# Antibody Fv designs against phosphocarrier protein HPr from Chlamydiia

Target sequence: MSIQSPMERCKAKGIFVVRNERGLHTRPSTEIVKCAAAFKSDVRLTYQKTEVNAKSLLGILMLAATRGSRISVTATGDDAQQAVETLLDLARNKFNINY

Starting heavy chain (HC) and light chain (LC), each numbered sequentially: VH: EVQLQQSGAELVKPGASVKLSCKASGYTFTSAYMHWVKQRPGRGLEWIGRIFPLLGITKYNEKFKSKATLTVDKPSSTAYMQLSSLTSEDSAVYYCARDTIYGGARIDYWGQGTTLTVSS VL: QAVVTQESALTTSPGETVTLTCRSSTGAVTTSNQANWVQEKPDHLFTGLIGGTSNRVPGVPARFSGSLIGNKAALTITGAQTEDEAIYFCALDLNYHWVFGGGTKLTVL

Predicted starting complex, target first:
């Protein structure tokens, strides 16, 4: 009988487009951190071959993503699918920020 | 112990709106989804939608997108569902249910239900 | 529109093993569908039993187990008891939208 590990190696991927007029400035970036931090998965954002930790505000700001930027989201862990799905839903709503 | 305490029965007229509540206790409210489910006699259960309280992020069954609005009040650990433009088809028992998001049972604990009667 | 189908009614006896099934119109049920089983007793008393296919909710008796059998999710009650007479609903996460089955009325004679 094997001891079954948690599904910590689940992977999920998604893409969102930055719709905020001022790009991923401090406020939408903070919302990304709050959302990503709610999940146990390792969550990464990739833009123009730069990969950052979605749980790091400084990391996200360093992407310098502007309106229209396409951001890849990847997650690894038991809740990876939910992490990506929820983050994409947040992005579709402009991270709850009208500008 | 996880508890979901729903608001009391409602009797309302067609065309009105109603706001049902679900107060959560025994866990961190912002760490789980909250689902809403409709039950009519002979019609089984229908999933209305869910909300992630941390950021108010919602997902709806398309059938209910124009009928239901899900919100939360984080300080009171309370989820709300507003139902608009009520008709007799909205008469049902409505439940909130917690979803652990990952691992475990996912949808695990249910509220006691709120009976809504829409009558002229 | 996805449909989740369950047996409408099943009858068993105390001490016997009974299996309820849950089928999706969209294809085979897999672990990604997070099959969920809930028990309804009189006066709209809902008790979650199983979710994530096979994970029991804390406090649920061990006689309840969940699995995948062929293309369906299954709830097995091993050694049914008279208090297990109830309606059992399954729900499936179909691409982040939950769909409930019509419910199975289990009678224990």

Every structure and binding outcome here comes from computation rather than measurement.

## The aromatic contacts

The first design combines HC p.Phe52Thr, p.Ile101Phe and p.Tyr102Asp with LC p.Tyr96Ser, and is a much poorer predicted binder than its parent, the starting Fv. In the parent, HC Phe52 rests against target Ala38, Phe39 and Thr86, HC Ile101 against target Gln82, HC Tyr102 against target Lys40, Asp78 and Asp79, and LC Tyr96 against target Glu85. Losing so much aromatic surface may be costly, but the variant has no reliable pose and no mutation can be singled out.

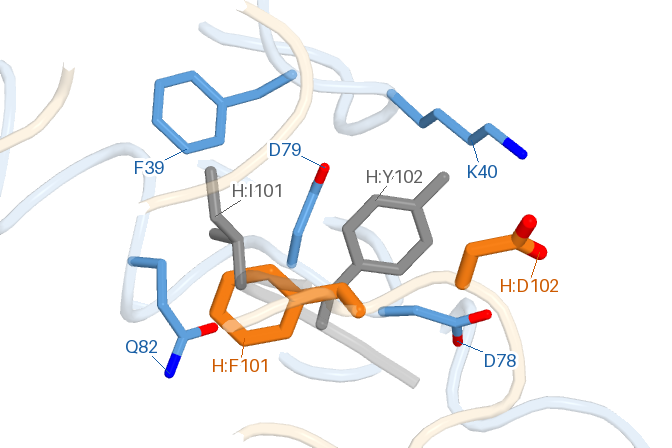
HC p.Ile101Phe and p.Tyr102Asp laid onto the parent's pose near target Phe39, Lys40, Asp79 and Gln82, with old side chains gray, new ones orange and target residues blue. These views use one predicted model apiece and draw its polar contacts as dashes; the text follows the consensus of the predictions, so the two can differ.

With HC p.Leu54Lys, p.Tyr102Val and p.Ala105Ser plus LC p.Tyr96Phe, computed binding goes down sharply. HC Leu54 only grazes target Lys34 and Ala38, and HC Ala105 has no lasting contact. The tyrosine replacements remove HC Tyr102's hydrogen bond to target Lys40 and the LC hydroxyl near target Glu85. The model cannot place this variant with confidence, leaving the cause open.

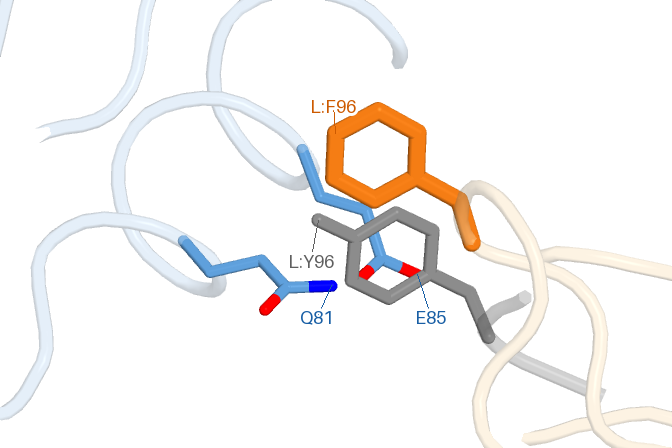
LC p.Tyr96Phe beside target Gln81 and Glu85.

## The helix around target Glu85

On its own, HC p.Tyr33Thr is predicted to diminish binding greatly. In CDR-H1, Tyr33 hydrogen-bonds to target Thr86. Threonine keeps a hydroxyl but is probably too short to reach the helix, and no dependable pose emerges.

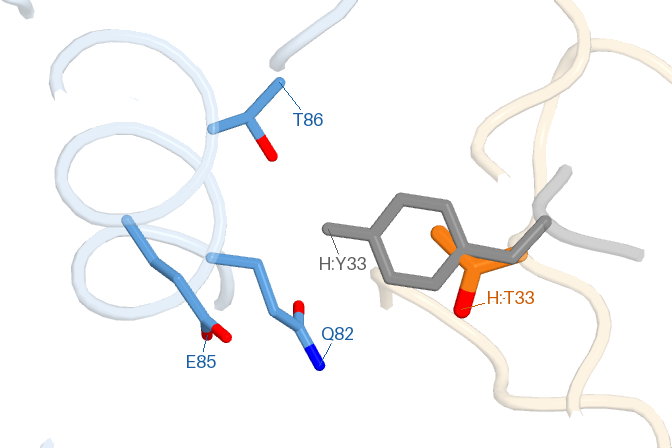
HC p.Tyr33Thr near target Gln82, Glu85 and Thr86.

Pairing HC p.Tyr33Lys with p.Ile57Val gives a better predicted binder, which becomes the parent. HC Lys33 keeps the hydrogen bond to target Thr86, adds one to Gln82 and forms a salt bridge with Glu85, as suits a long, positive side chain facing an acidic helix. In CDR-H2, the smaller Val57 still meets target Asp89 and Leu90 but leaves Thr86. The pose shifts, drawing HC Phe52 off target Ala38 and Phe39. Lysine is the likelier contributor, though neither mutation is tested alone.

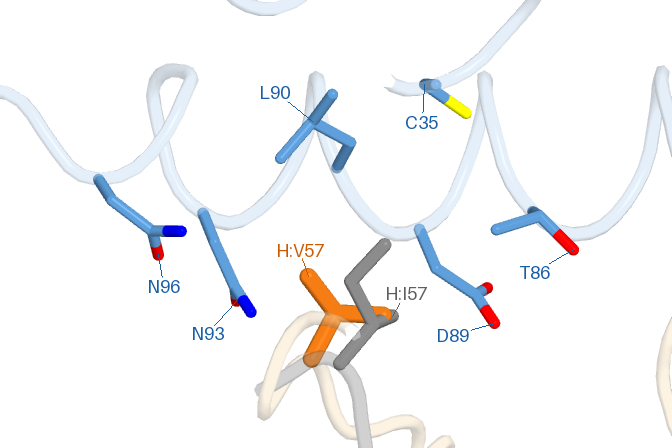
HC p.Ile57Val among target Thr86, Asp89 and Leu90.

Computed binding goes down steeply with HC p.Arg50Tyr and LC p.Tyr96Lys. In the parent, HC Arg50 forms salt bridges with target Glu85 and Asp89. LC Tyr96, in CDR-L3, lies along target Gln81, Val84, Glu85 and Leu88 and hydrogen-bonds to the Lys13 backbone. Lysine may replace that broad ring poorly, or tyrosine may not fit at HC 50; the pose is too uncertain to tell.

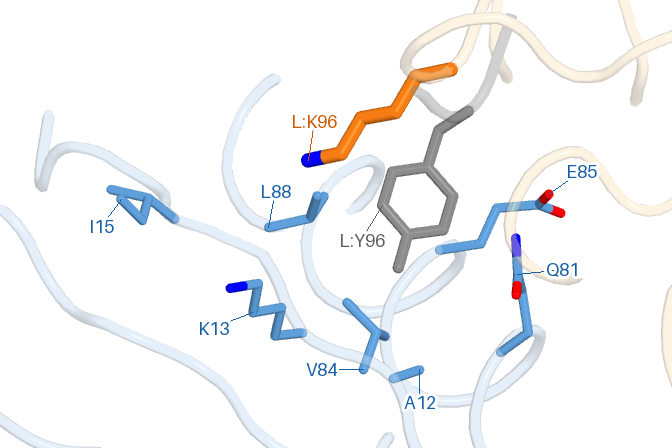
LC p.Tyr96Lys laid onto the parent's pose near target Lys13, Val84, Glu85 and Leu88.

## CDR-H3 and the target's Phe39 and Asp79 loops

HC p.Ile101Pro makes a much poorer predicted binder. The parent's Ile101 sits against target Phe39 and Gln82, whereas the variant has no trustworthy pose. Proline restricts the backbone, which may not suit CDR-H3 with its current neighboring residues.

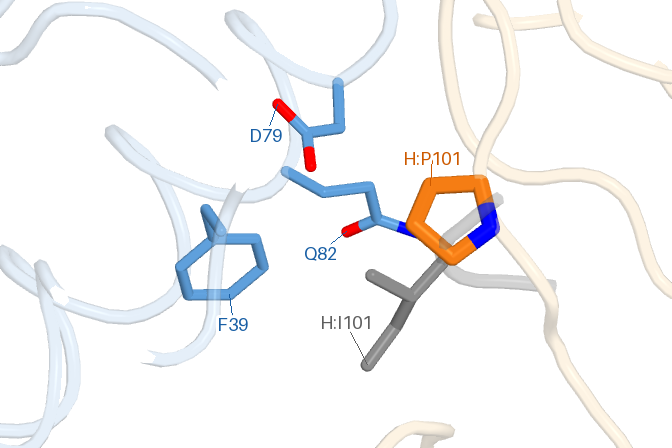
HC p.Ile101Pro near target Phe39, Asp79 and Gln82.

HC p.Tyr102Glu is predicted to boost binding and is carried forward. Tyr102 hydrogen-bonds to the backbone of target Ala38 and leans on Lys40 and Asp79, while Glu102 makes no persistent contact. The contacts do not explain the gain, but they show that the ring is dispensable here.

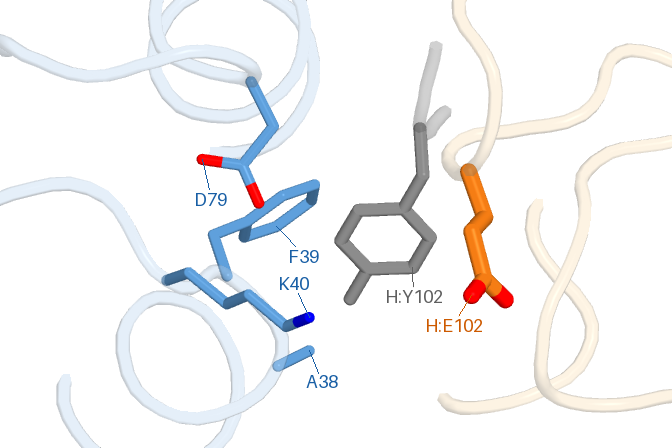
HC p.Tyr102Glu beside target Ala38, Lys40 and Asp79.

When HC p.Ile101Pro is combined with LC p.Asp93Asn, computed binding goes down, and the parent stays. HC Pro101 keeps the contact with target Phe39 and adds Gln82. LC Asp93 hydrogen-bonds to target Gln81 but lies near the like-charged Glu85; neutral Asn93 bonds to Glu85 instead. These local changes look favorable, but HC Lys33 loses its salt bridge to target Glu85, which may outweigh them.

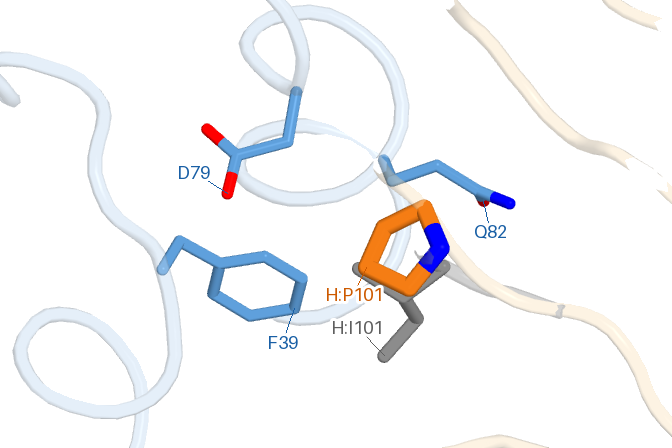
HC p.Ile101Pro against target Phe39 and Gln82, with Asp79 nearby.

The HC set p.Lys33Pro, p.Asp99Trp, p.Ile101Asp and p.Arg106Lys is predicted to diminish binding severely. In the parent, HC Lys33 and Arg106 both form salt bridges with target Glu85, HC Asp99 sits near that same acid, and HC Ile101 touches target Phe39. Proline removes a positive charge, and Asp101 brings a negative one to a greasy contact. Either could hurt, but no credible pose is available to show it.

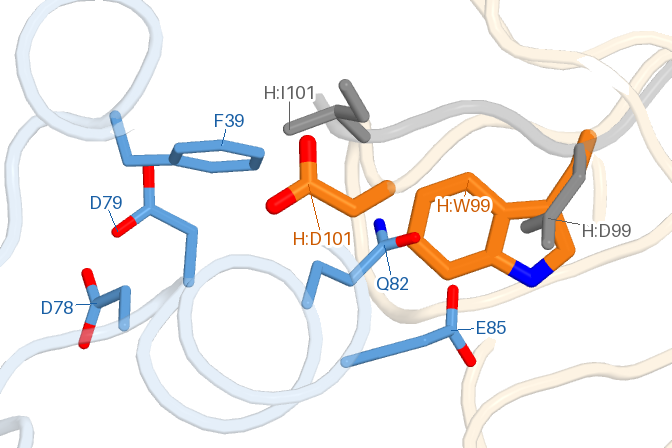
HC p.Ile101Asp and p.Asp99Trp laid onto the parent's pose near target Phe39, Asp79, Gln82 and Glu85.

HC p.Asp99Gln, p.Thr100Ile and p.Ile101Pro with LC p.Asp93Asn yield a better predicted binder and a new parent. HC Gln99 hydrogen-bonds to target Gln82 and LC Asn93 to target Glu85, so both aspartates near Glu85 are gone. In a shifted pose, HC Pro101 nestles against target Phe39, Asp79 and Gln82. HC Ile100 lacks threonine's backbone bond to target Gln82, and HC Arg106 loses its salt bridge. Since the proline and asparagine pair alone lowers computed binding, the mutations at HC 99 and 100 together turn the result, perhaps by easing repulsion and reshaping the loop.

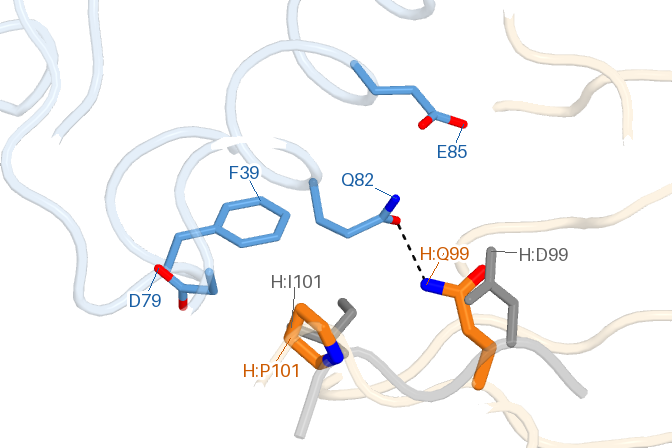
HC p.Ile101Pro and p.Asp99Gln near target Phe39, Asp79, Gln82 and Glu85.

## The light chain at target Gln81 and Gln82

LC p.Gln34Asn with p.Asn93Lys sends computed binding far down. In CDR-L1, Gln34 rests on target Gln81 and hydrogen-bonds to Gln82; the shorter asparagine only brushes Gln81. LC Lys93 gains a salt bridge to target Glu85, but HC Lys33 and Arg50 both lose theirs. The added lysine may simply compete for an acid that is already paired, though the shortened amide could matter as much.

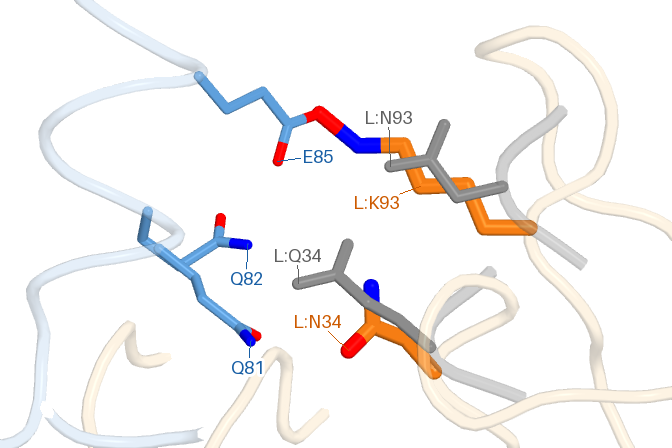
LC p.Gln34Asn and p.Asn93Lys beside target Gln81, Gln82 and Glu85.

## The heavy-chain loops around target Cys35 and Phe39

The design carrying HC p.Pro101Ile and LC p.Val57Phe is a poorer predicted binder. HC Ile101 retains target Phe39 and Gln82 but not Asp79, and HC Lys33 loses its salt bridge to target Glu85. LC 57 stays clear of the target with either side chain, so the loss of proline is the likelier cause.

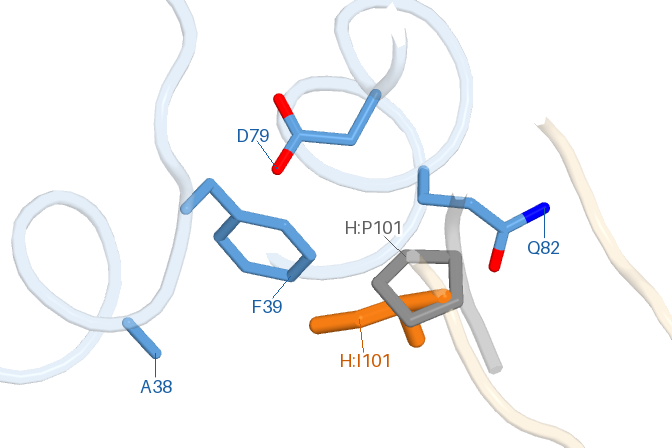
HC p.Pro101Ile near target Phe39, Asp79 and Gln82.

Together, HC p.Leu55Thr and p.Gly104Thr are predicted to diminish binding markedly. In CDR-H2, Leu55 covers target Lys34, Cys35 and Leu90; threonine keeps only Cys35 and the backbone hydrogen bond to target Asn96. HC Gly104 skims target Asp78 and Gln82, Thr104 only Asp78, and HC Pro101 loses its packing. Reduced hydrophobic cover and a distorted CDR-H3 are both plausible causes.

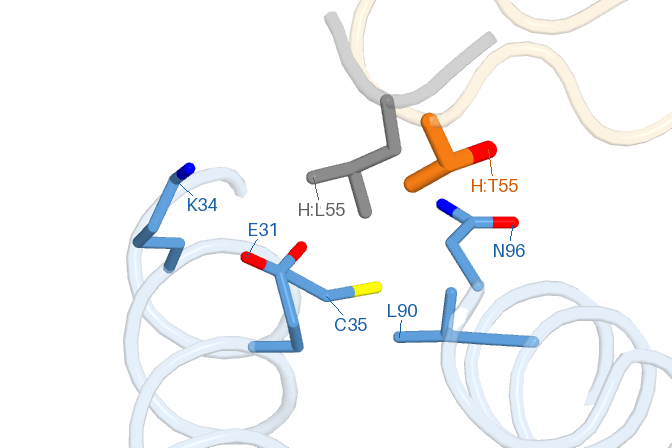
HC p.Leu55Thr among target Lys34, Cys35, Leu90 and Asn96.

Computed binding goes up with HC p.Gln99Ser and LC p.Ser54Ala, and both are kept. HC Ser99 gives up glutamine's hydrogen bond to target Gln82, and LC 54 has no stable contact before or after. HC Gly103, however, gains a backbone-to-backbone hydrogen bond with target Asp78. The smaller serine may let CDR-H3 settle differently, but its effect is not isolated.

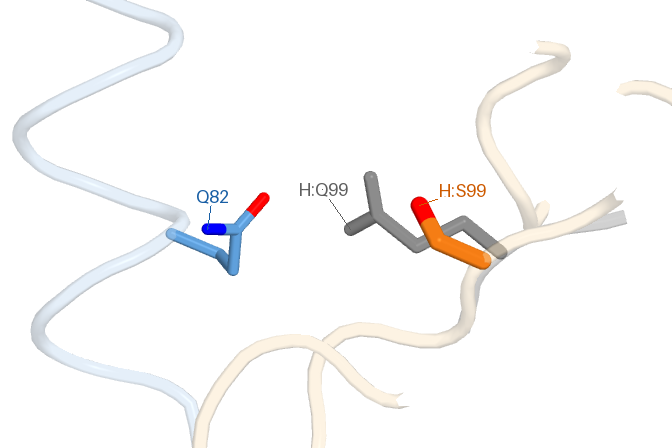
HC p.Gln99Ser near target Gln82.

## Target Asp89 and the Asp79 loop

HC p.Arg50Ser leaves predicted binding about level, and the parent is retained. Serine loses arginine's salt bridges to target Glu85 and Asp89 and makes no lasting contact. HC Lys59 picks up a salt bridge to target Asp89, which may compensate.

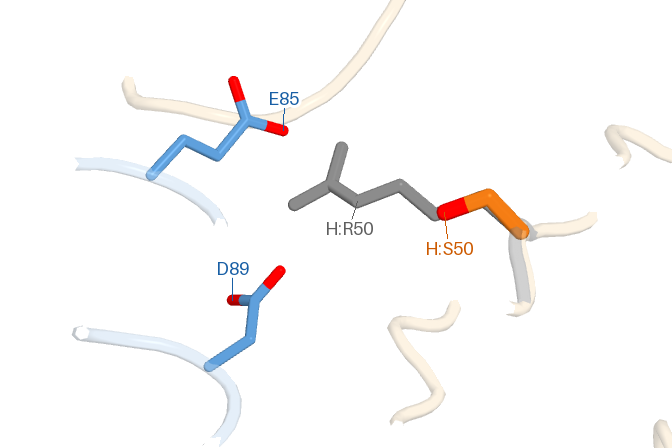
HC p.Arg50Ser facing target Glu85 and Asp89.

With HC p.Pro101Ser, the Fv is a poorer predicted binder. Serine still touches target Phe39 and Gln82 but loses Asp79. HC Lys33 loses its salt bridge to target Glu85, while HC Glu102 gains one to target Lys40. The same pattern appears with isoleucine, suggesting that proline now holds the loop in a shape that supports contacts beyond its own.

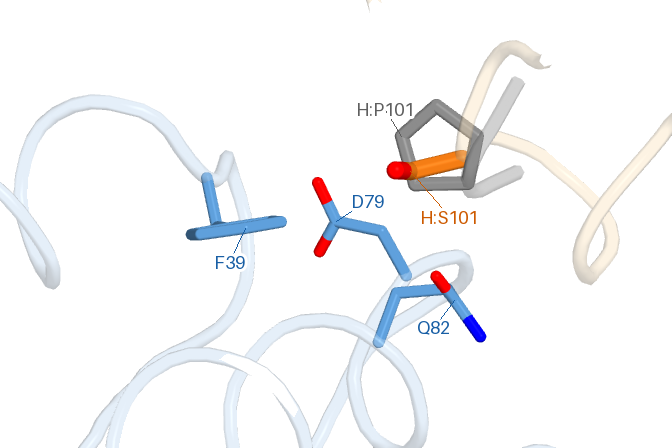
HC p.Pro101Ser near target Phe39, Asp79 and Gln82.

## What the target asks of a binder

The best design overall carries HC p.Tyr33Lys, p.Ile57Val, p.Asp99Ser, p.Thr100Ile, p.Ile101Pro and p.Tyr102Glu with LC p.Ser54Ala and p.Asp93Asn. It is a far better predicted binder than the start, with a confidently modelled interface.

Final sequences: VH: EVQLQQSGAELVKPGASVKLSCKASGYTFTSAKMHWVKQRPGRGLEWIGRIFPLLGVTKYNEKFKSKATLTVDKPSSTAYMQLSSLTSEDSAVYYCARSIPEGGARIDYWGQGTTLTVSS VL: QAVVTQESALTTSPGETVTLTCRSSTGAVTTSNQANWVQEKPDHLFTGLIGGTANRVPGVPARFSGSLIGNKAALTITGAQTEDEAIYFCALNLNYHWVFGGGTKLTVL

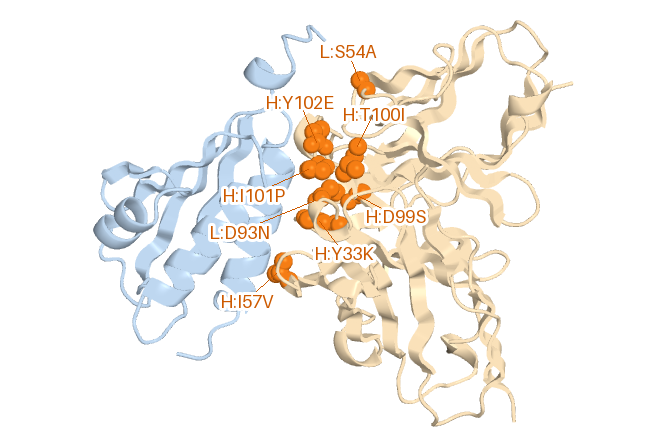
The final complex, with the target pale blue, the binder pale orange and side chains that differ from the start as orange spheres.

The predictions favor a binder centered on the target helix from Gln81 to Leu90. Target Glu85 is best served by a long, positive side chain at HC 33, whose salt bridge disappears in several poorer designs, and by neutral neighbors at HC 99 and LC 93. Target Asp89 can pair with either HC Arg50 or HC Lys59.

Around these charges, the favored designs keep hydrophobic HC Phe52, Leu55 and Val57 over target Cys35, Ala38, Phe39 and Leu90, LC Tyr96 against target Glu85 and Leu88, and LC Gln34 reaching target Gln82. Most of this support comes from contacts and combined mutations. HC Pro101 suits target Phe39 and Asp79, but only once HC 99 and 100 have changed, and HC 102 needs no aromatic ring.

The predictions argue against a short side chain at HC 33 and, more tentatively, against crowding target Glu85 with another lysine, shortening LC Gln34 or HC Leu55, or enlarging HC Gly104.